Biochemist: The target is a lysozyme inhibitor LprI-like N-terminal domain-containing protein from Paracoccaceae.

Target sequence: MTRPILSATLLCLWALPALSQTPDCANTMVQYELNICAEMDWQEADDDLNRAYKEVMAEMKAMDTNLPPELQGAEDALRSAQRAWIDYRDANCSTAGFQMRGGSAERLVVYGCLRQMTLERTEELRALVAF

Starting nanobody, numbered sequentially: QVQLQESGGGLVQAGGSLRLSCAVSGSDFKIFEVDWYRQAPGKQRELVASLTLLDGTDYADSVKGRFTITRDNAKNTVYLQMNSLKPEDTAVYYCHAKVYDLDEDISLYNYWGQGTQVTVSS

Structure prediction before any mutation:
Amino acid sequence: MTRPILSATLLCLWALPALSQTPDCANTMVQYELNICAEMDWQEADDDLNRAYKEVMAEMKAMDTNLPPELQGAEDALRSAQRAWIDYRDANCSTAGFQMRGGSAERLVVYGCLRQMTLERTEELRALVAF
Amino acid sequence: QVQLQESGGGLVQAGGSLRLSCAVSGSDFKIFEVDWYRQAPGKQRELVASLTLLDGTDYADSVKGRFTITRDNAKNTVYLQMNSLKPEDTAVYYCHAKVYDLDEDISLYNYWGQGTQVTVSS
């Protein structure tokens, strides 16, 4: 008997919850599933933001390496900006969610807000290192 | 490094109640979301309840009105109050958290607890 399923997939059976939990996002009309789909859309944007942040952070570190110690600070400035942005994003989208406070669509509004702000921040970060 | 510690599972009669706890610990972190999942024997893991941004909540249809997720910010602990328990609620319950690790990398990471068994007898 072959182990083609067993080597990678069986050891990862408990690591594949997303496959069993993914709704049909193209067709669902159920609010609970719509909320899951909105979260997945935001997660994709957040993954791209993380890639952009790491790329830009590498550039900020390189910039500091080329500066005298008393003029360094690019890495710290970026880190501070991103921490402040996360706090702002969360507060802003929590505010937006109050339109649907206490209802099942609150999370849909929050994740939509999170996604839009995350896409915009990704563009801002990549612009820092574009010519 | 962030860690999750679950507690509060056990054996309970149908119609009874349990409260699960998920304590989040670490040095420099910010909790974005805490979820409870459950997995019954032979079944896939399913989302039970979610808590995010300023106590926004969501529940699986099978537990609505019976389960309540809450947060104690002072203790960095999230609770799942489970009332009117049914034998169908028997499962291992897992805490899952989305957390910003603020020490080195300002990215959102996913953390899982080890699970706590809930058994509901008829």

Structural biologist: Every structure and outcome here is computed, with effects judged by a predicted interface score rather than by measurement.

Biochemist: What does I106->V do in the binder's CDR3?

Structural biologist: It scores level with the starting design, which remains the incumbent. The shorter valine keeps the target's Y53 and Q82, trading R79 and R83 for I86, so a smaller hydrophobic group seems adequate.

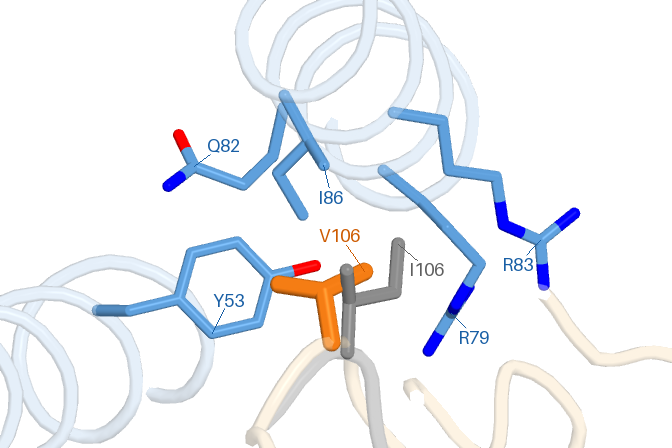
I106->V near target Y53, Q82 and I86, with the old side chain gray, the new one orange and target residues blue. Dashes in these pictures mark polar contacts in a single prediction; only those that persist from model to model count as bonds in the text.

Biochemist: And L51->E in CDR2?

Structural biologist: The score is about the same, so leucine stays. Neither residue makes steady contact with the target, which probably explains the indifference to charge.

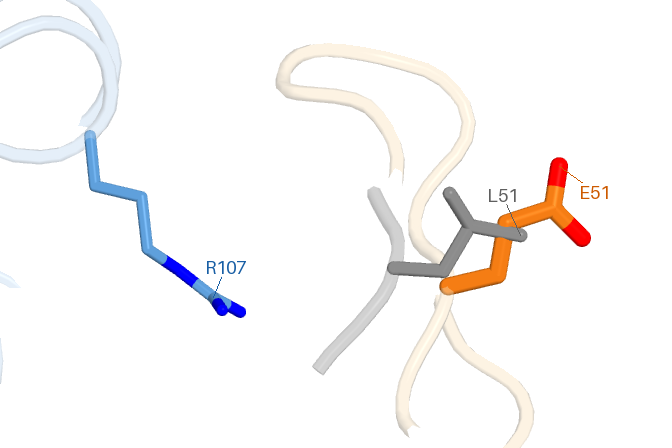
L51->E with target R107.

Biochemist: How about F32->S in CDR1, with D105->Y and L108->I in CDR3?

Structural biologist: That variant scores below the incumbent. Beforehand, F32 and L108 lie against the target's W42, F32 also touches L114, and D105 pairs with K54. Afterwards the binder cannot be placed reliably, so the responsible mutation is unknown.

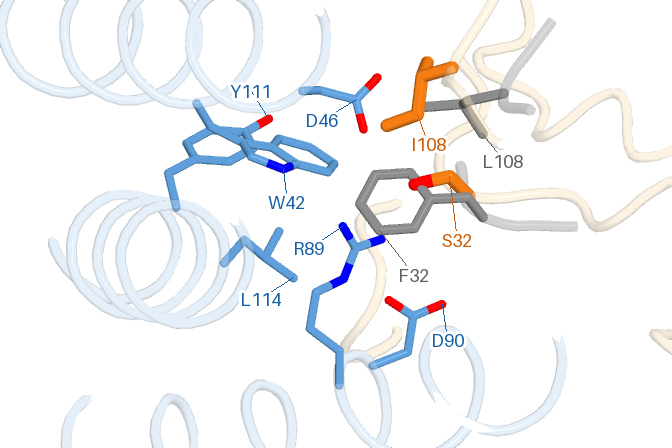
L108->I and F32->S near target W42 and L114.

Biochemist: What about L53->I and D58->G in CDR2, plus Y100->V in CDR3?

Structural biologist: They are predicted to diminish binding. In the incumbent, L53 rests on the target's D90 and L114, D58 grazes R107, and Y100 touches I86 while hydrogen-bonding to R89. Valine cannot supply that bond, but the variant's pose is too uncertain to interpret.

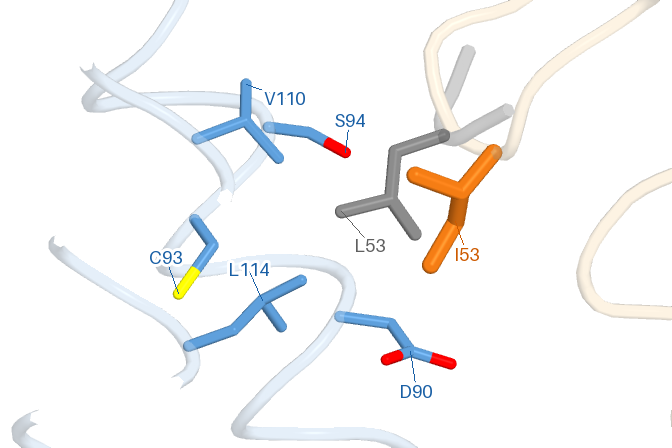
L53->I near target D90 and L114.

Biochemist: Suppose K30->R in CDR1 joins T52->Y and G56->I in CDR2?

Structural biologist: This variant scores far above the incumbent and replaces it, so all three mutations carry forward. R30 keeps lysine's salt bridges to the target's D87 and D90 and adds packing against I86 and D87. Where threonine and glycine hardly reach the target, Y52 covers R107 and V110, and I56 meets S94 and E106.

The pose shifts, bringing binder L53 onto target C93 and binder L54 onto A91, while binder E33 escapes the like charge of target E39. Larger side chains plausibly fill unused space, though none can be credited individually.

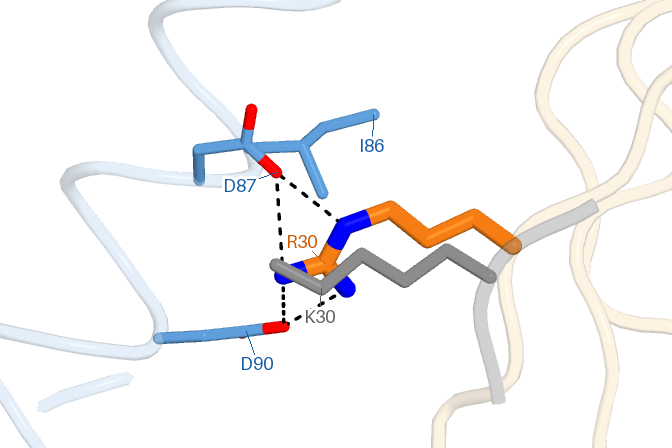
K30->R beside target I86, D87 and D90.

Biochemist: On that background, what of L53->M, with D105->A and Y109->Q in CDR3?

Structural biologist: The combination is inferior by the score. Methionine exchanges the target's C93 for L114, alanine touches K54 without a salt bridge, and position 109 has no stable contact either way. As the binder moves, its R30 loses the bridge to target D90, which may contribute.

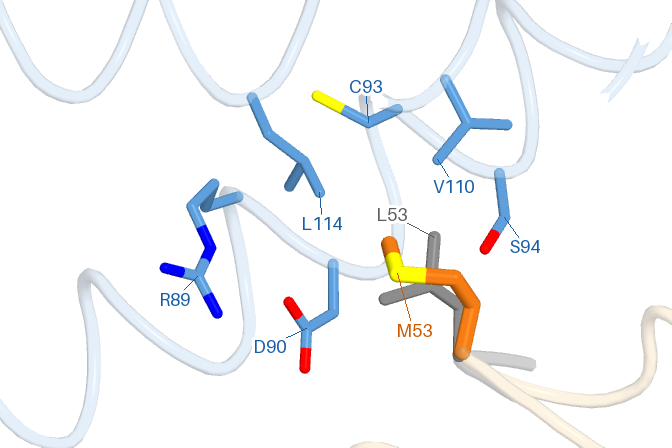
L53->M among target D90, C93, V110 and L114.

Biochemist: And F32->L and E33->D in CDR1, together with I106->T?

Structural biologist: They score far below the incumbent. L32 holds the target's W42 but loses L114. The shorter D33 gives up the salt bridge to R107 and sits near negatively charged E39, while polar T106 swaps L49 and N50 for I86. Weaker packing and charge repulsion could both matter.

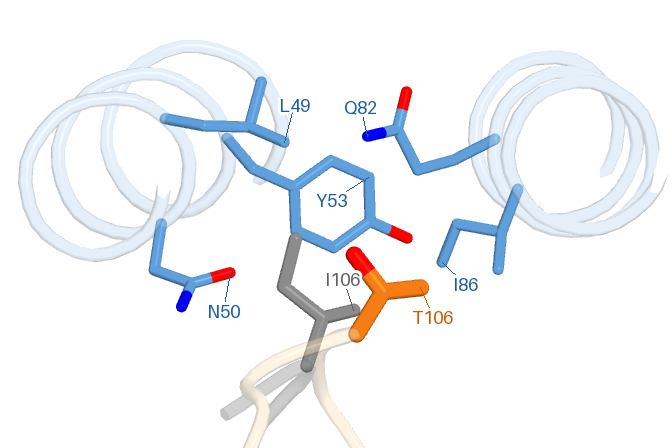
I106->T near target L49, N50, Y53, Q82 and I86.

Biochemist: What happens with D35->H in CDR1, and L53->M and D55->W in CDR2?

Structural biologist: Predicted binding is diminished. Position 35 makes no lasting contact, and M53 again trades the target's C93 for L114. Where aspartate only brushes R101, tryptophan gains a backbone hydrogen bond to it and packs against S94. However, the shifted pose separates binder E33 from target R107 and binder Y52 from V110, perhaps outweighing those gains.

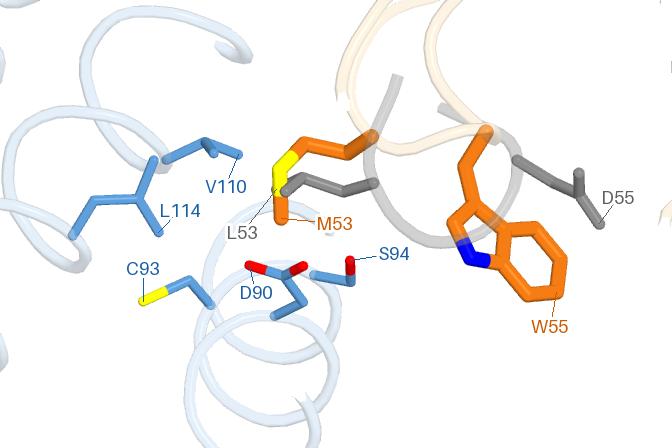
L53->M and D55->W with target D90, C93, S94, V110 and L114.

Biochemist: How do R30->T, Y100->E and D105->G fare?

Structural biologist: By the score they are greatly inferior. Threonine abandons arginine's contacts with the target's I86, D87 and D90, and glycine loses K54. E100 turns the hydrogen bond with R89 into a salt bridge, apparently too little compensation.

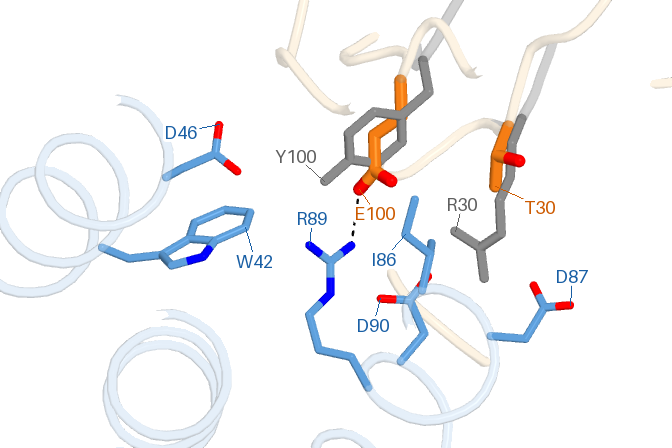
Y100->E and R30->T near target I86, D87, R89 and D90.

Biochemist: What about F32->T and I56->D, with S107->V in CDR3?

Structural biologist: A large drop in binding is predicted. T32 keeps the target's W42 but not L114, and valine touches N50 without serine's hydrogen bond. D56 replaces isoleucine's packing with a salt bridge to target R107, but lies near the like-charged E106. Binder E33 meanwhile loses R107, so the new pairing may bring no net benefit.

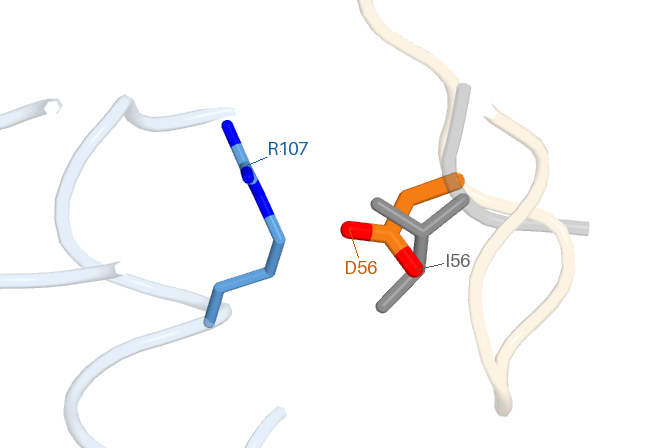
I56->D with target R107, the old binder overlaid on the new pose.

Biochemist: And F32->M and L53->T, plus L102->W in CDR3?

Structural biologist: The variant roughly ties with the incumbent and is not adopted. M32 retains only the target's W42. T53 keeps D90 and exchanges C93 and V110 for a hydrogen bond to S94. W102 preserves leucine's packing and backbone hydrogen bond with R83, adding I86. Gains may offset losses, which include the bridge from binder D105 to target K54.

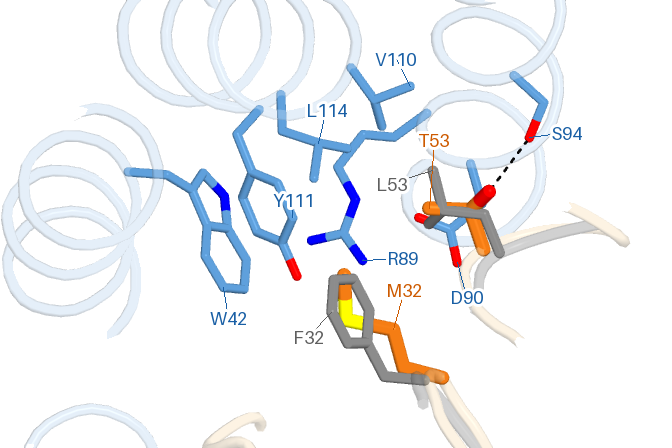
F32->M and L53->T near target W42, D90, S94, V110 and L114.

Biochemist: What does L53->R do alone?

Structural biologist: It scores far below the incumbent. Arginine forms a salt bridge with the target's D90 but leaves C93 and V110, and binder R30 loses its own bridge to D90 as the pose changes. The two arginines may compete for that acid, while the long, charged side chain probably suits the nonpolar patch poorly.

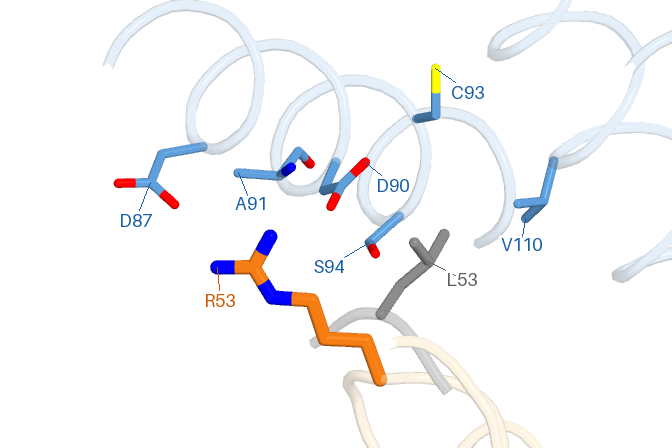
L53->R near target D90, C93 and V110.

Biochemist: How about H96->L at the base of CDR3?

Structural biologist: There is no appreciable change in score, and histidine stays. Neither side chain consistently reaches the target. With a shift in pose, binder F32 gains target Y111 while binder I106 loses N50.

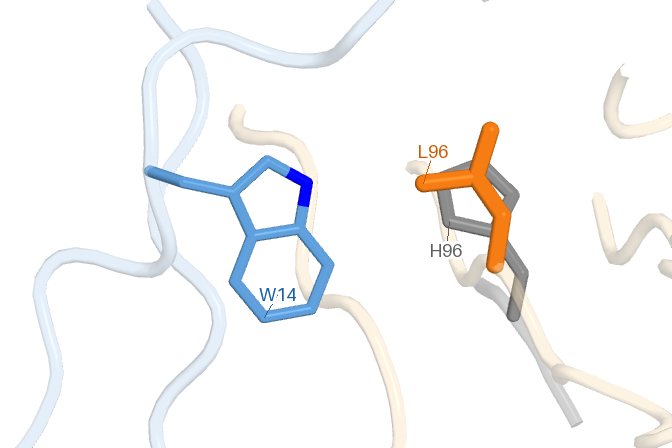
H96->L with target W14.

Biochemist: And S107->T by itself?

Structural biologist: It is predicted to boost binding, and the variant becomes the incumbent. Both residues hydrogen-bond to the target's N50, and binder D105 loses some packing against K54, so the contacts do not explain the gain. Threonine's branching might steady the loop.

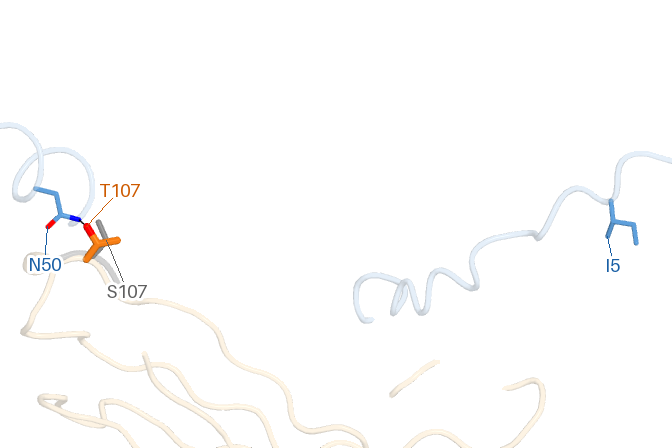
S107->T with target N50 and I5.

Biochemist: With T107 in place, what of Y52->E, Y100->V and L108->F?

Structural biologist: The result is markedly inferior by the score. In the incumbent, Y52 covers the target's R107 and V110, Y100 engages I86 and R89, and L108 touches W42. No dependable pose emerges for the variant, so its contacts are unknown.

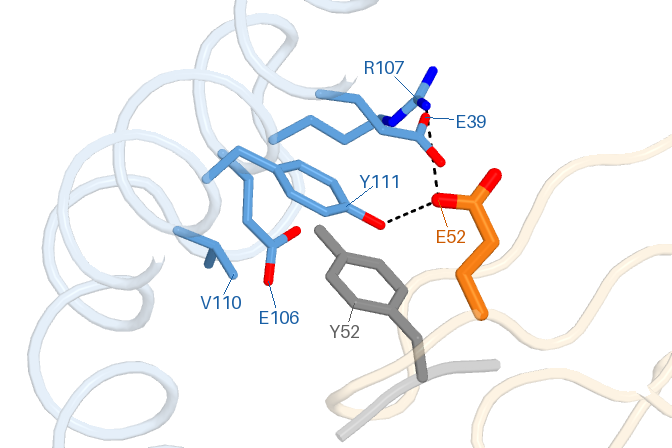
Y52->E near target R107 and V110.

Biochemist: And Y52->E with Y100->N and L102->F?

Structural biologist: These score far below the incumbent. E52 forms a salt bridge with the target's R107 but loses V110, and N100 keeps I86 without bonding to R89. F102 adds I86 but lacks the backbone bond to R83. The binder shifts, breaking its E33 bridge to R107 and its R30 bridge to D90. The tyrosines look valuable, though neither is tested alone.

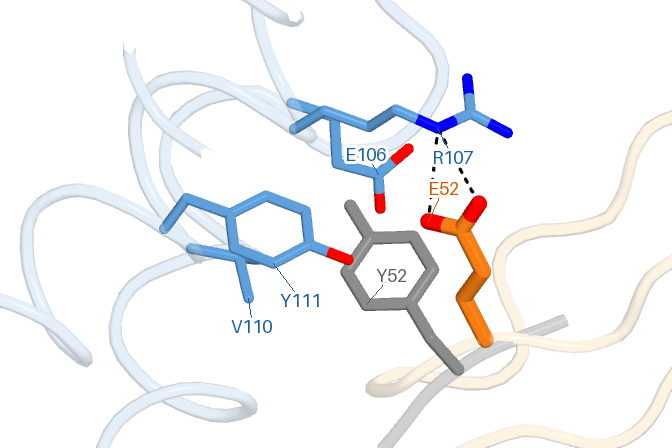
Y52->E with target E106, R107, V110 and Y111.

Biochemist: Which design comes out best overall?

Structural biologist: The one carrying K30->R, T52->Y, G56->I and S107->T. It scores far above the start and has a confidently predicted interface.

Its sequence: QVQLQESGGGLVQAGGSLRLSCAVSGSDFRIFEVDWYRQAPGKQRELVASLYLLDITDYADSVKGRFTITRDNAKNTVYLQMNSLKPEDTAVYYCHAKVYDLDEDITLYNYWGQGTQVTVSS

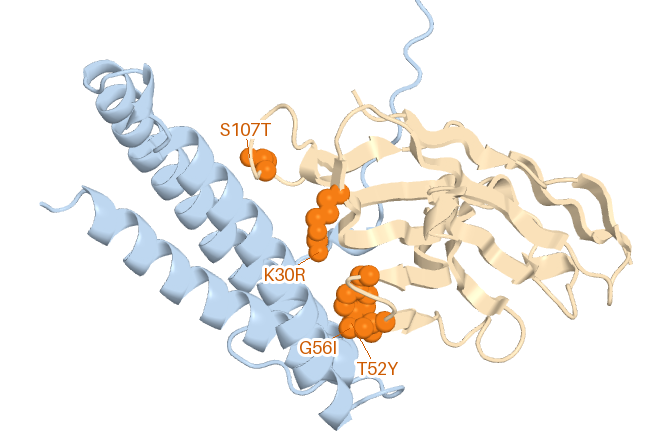
The final complex, with the target pale blue, the binder pale orange and side chains that differ from the start as orange spheres.

Biochemist: What does this target want from a binder?

Structural biologist: The predictions favor close packing supported by well-placed charges. In CDR1, that means binder R30 against target D87 and D90, E33 against R107, and a large nonpolar residue at 32 against W42. In CDR2, they favor an aromatic at 52 over target R107 and V110, with hydrophobic side chains at 53, 54 and 56 along the stretch from target D90 to S94.

In CDR3, they favor binder Y100 at target I86 and R89, a branched hydrophobic residue at 106 against Y53 and Q82, and threonine at 107 bonding to N50. Binder D28, K98 and L108, contacting target R83, E39 and W42 respectively, complete the picture without being tested individually.

The clearest thing to avoid is arginine at binder position 53. Acids at 52, 56 or 100 also appear only in much lower-scoring variants, though always alongside other mutations. In these models, a new salt bridge is a poor trade when it costs packing or displaces an existing pair.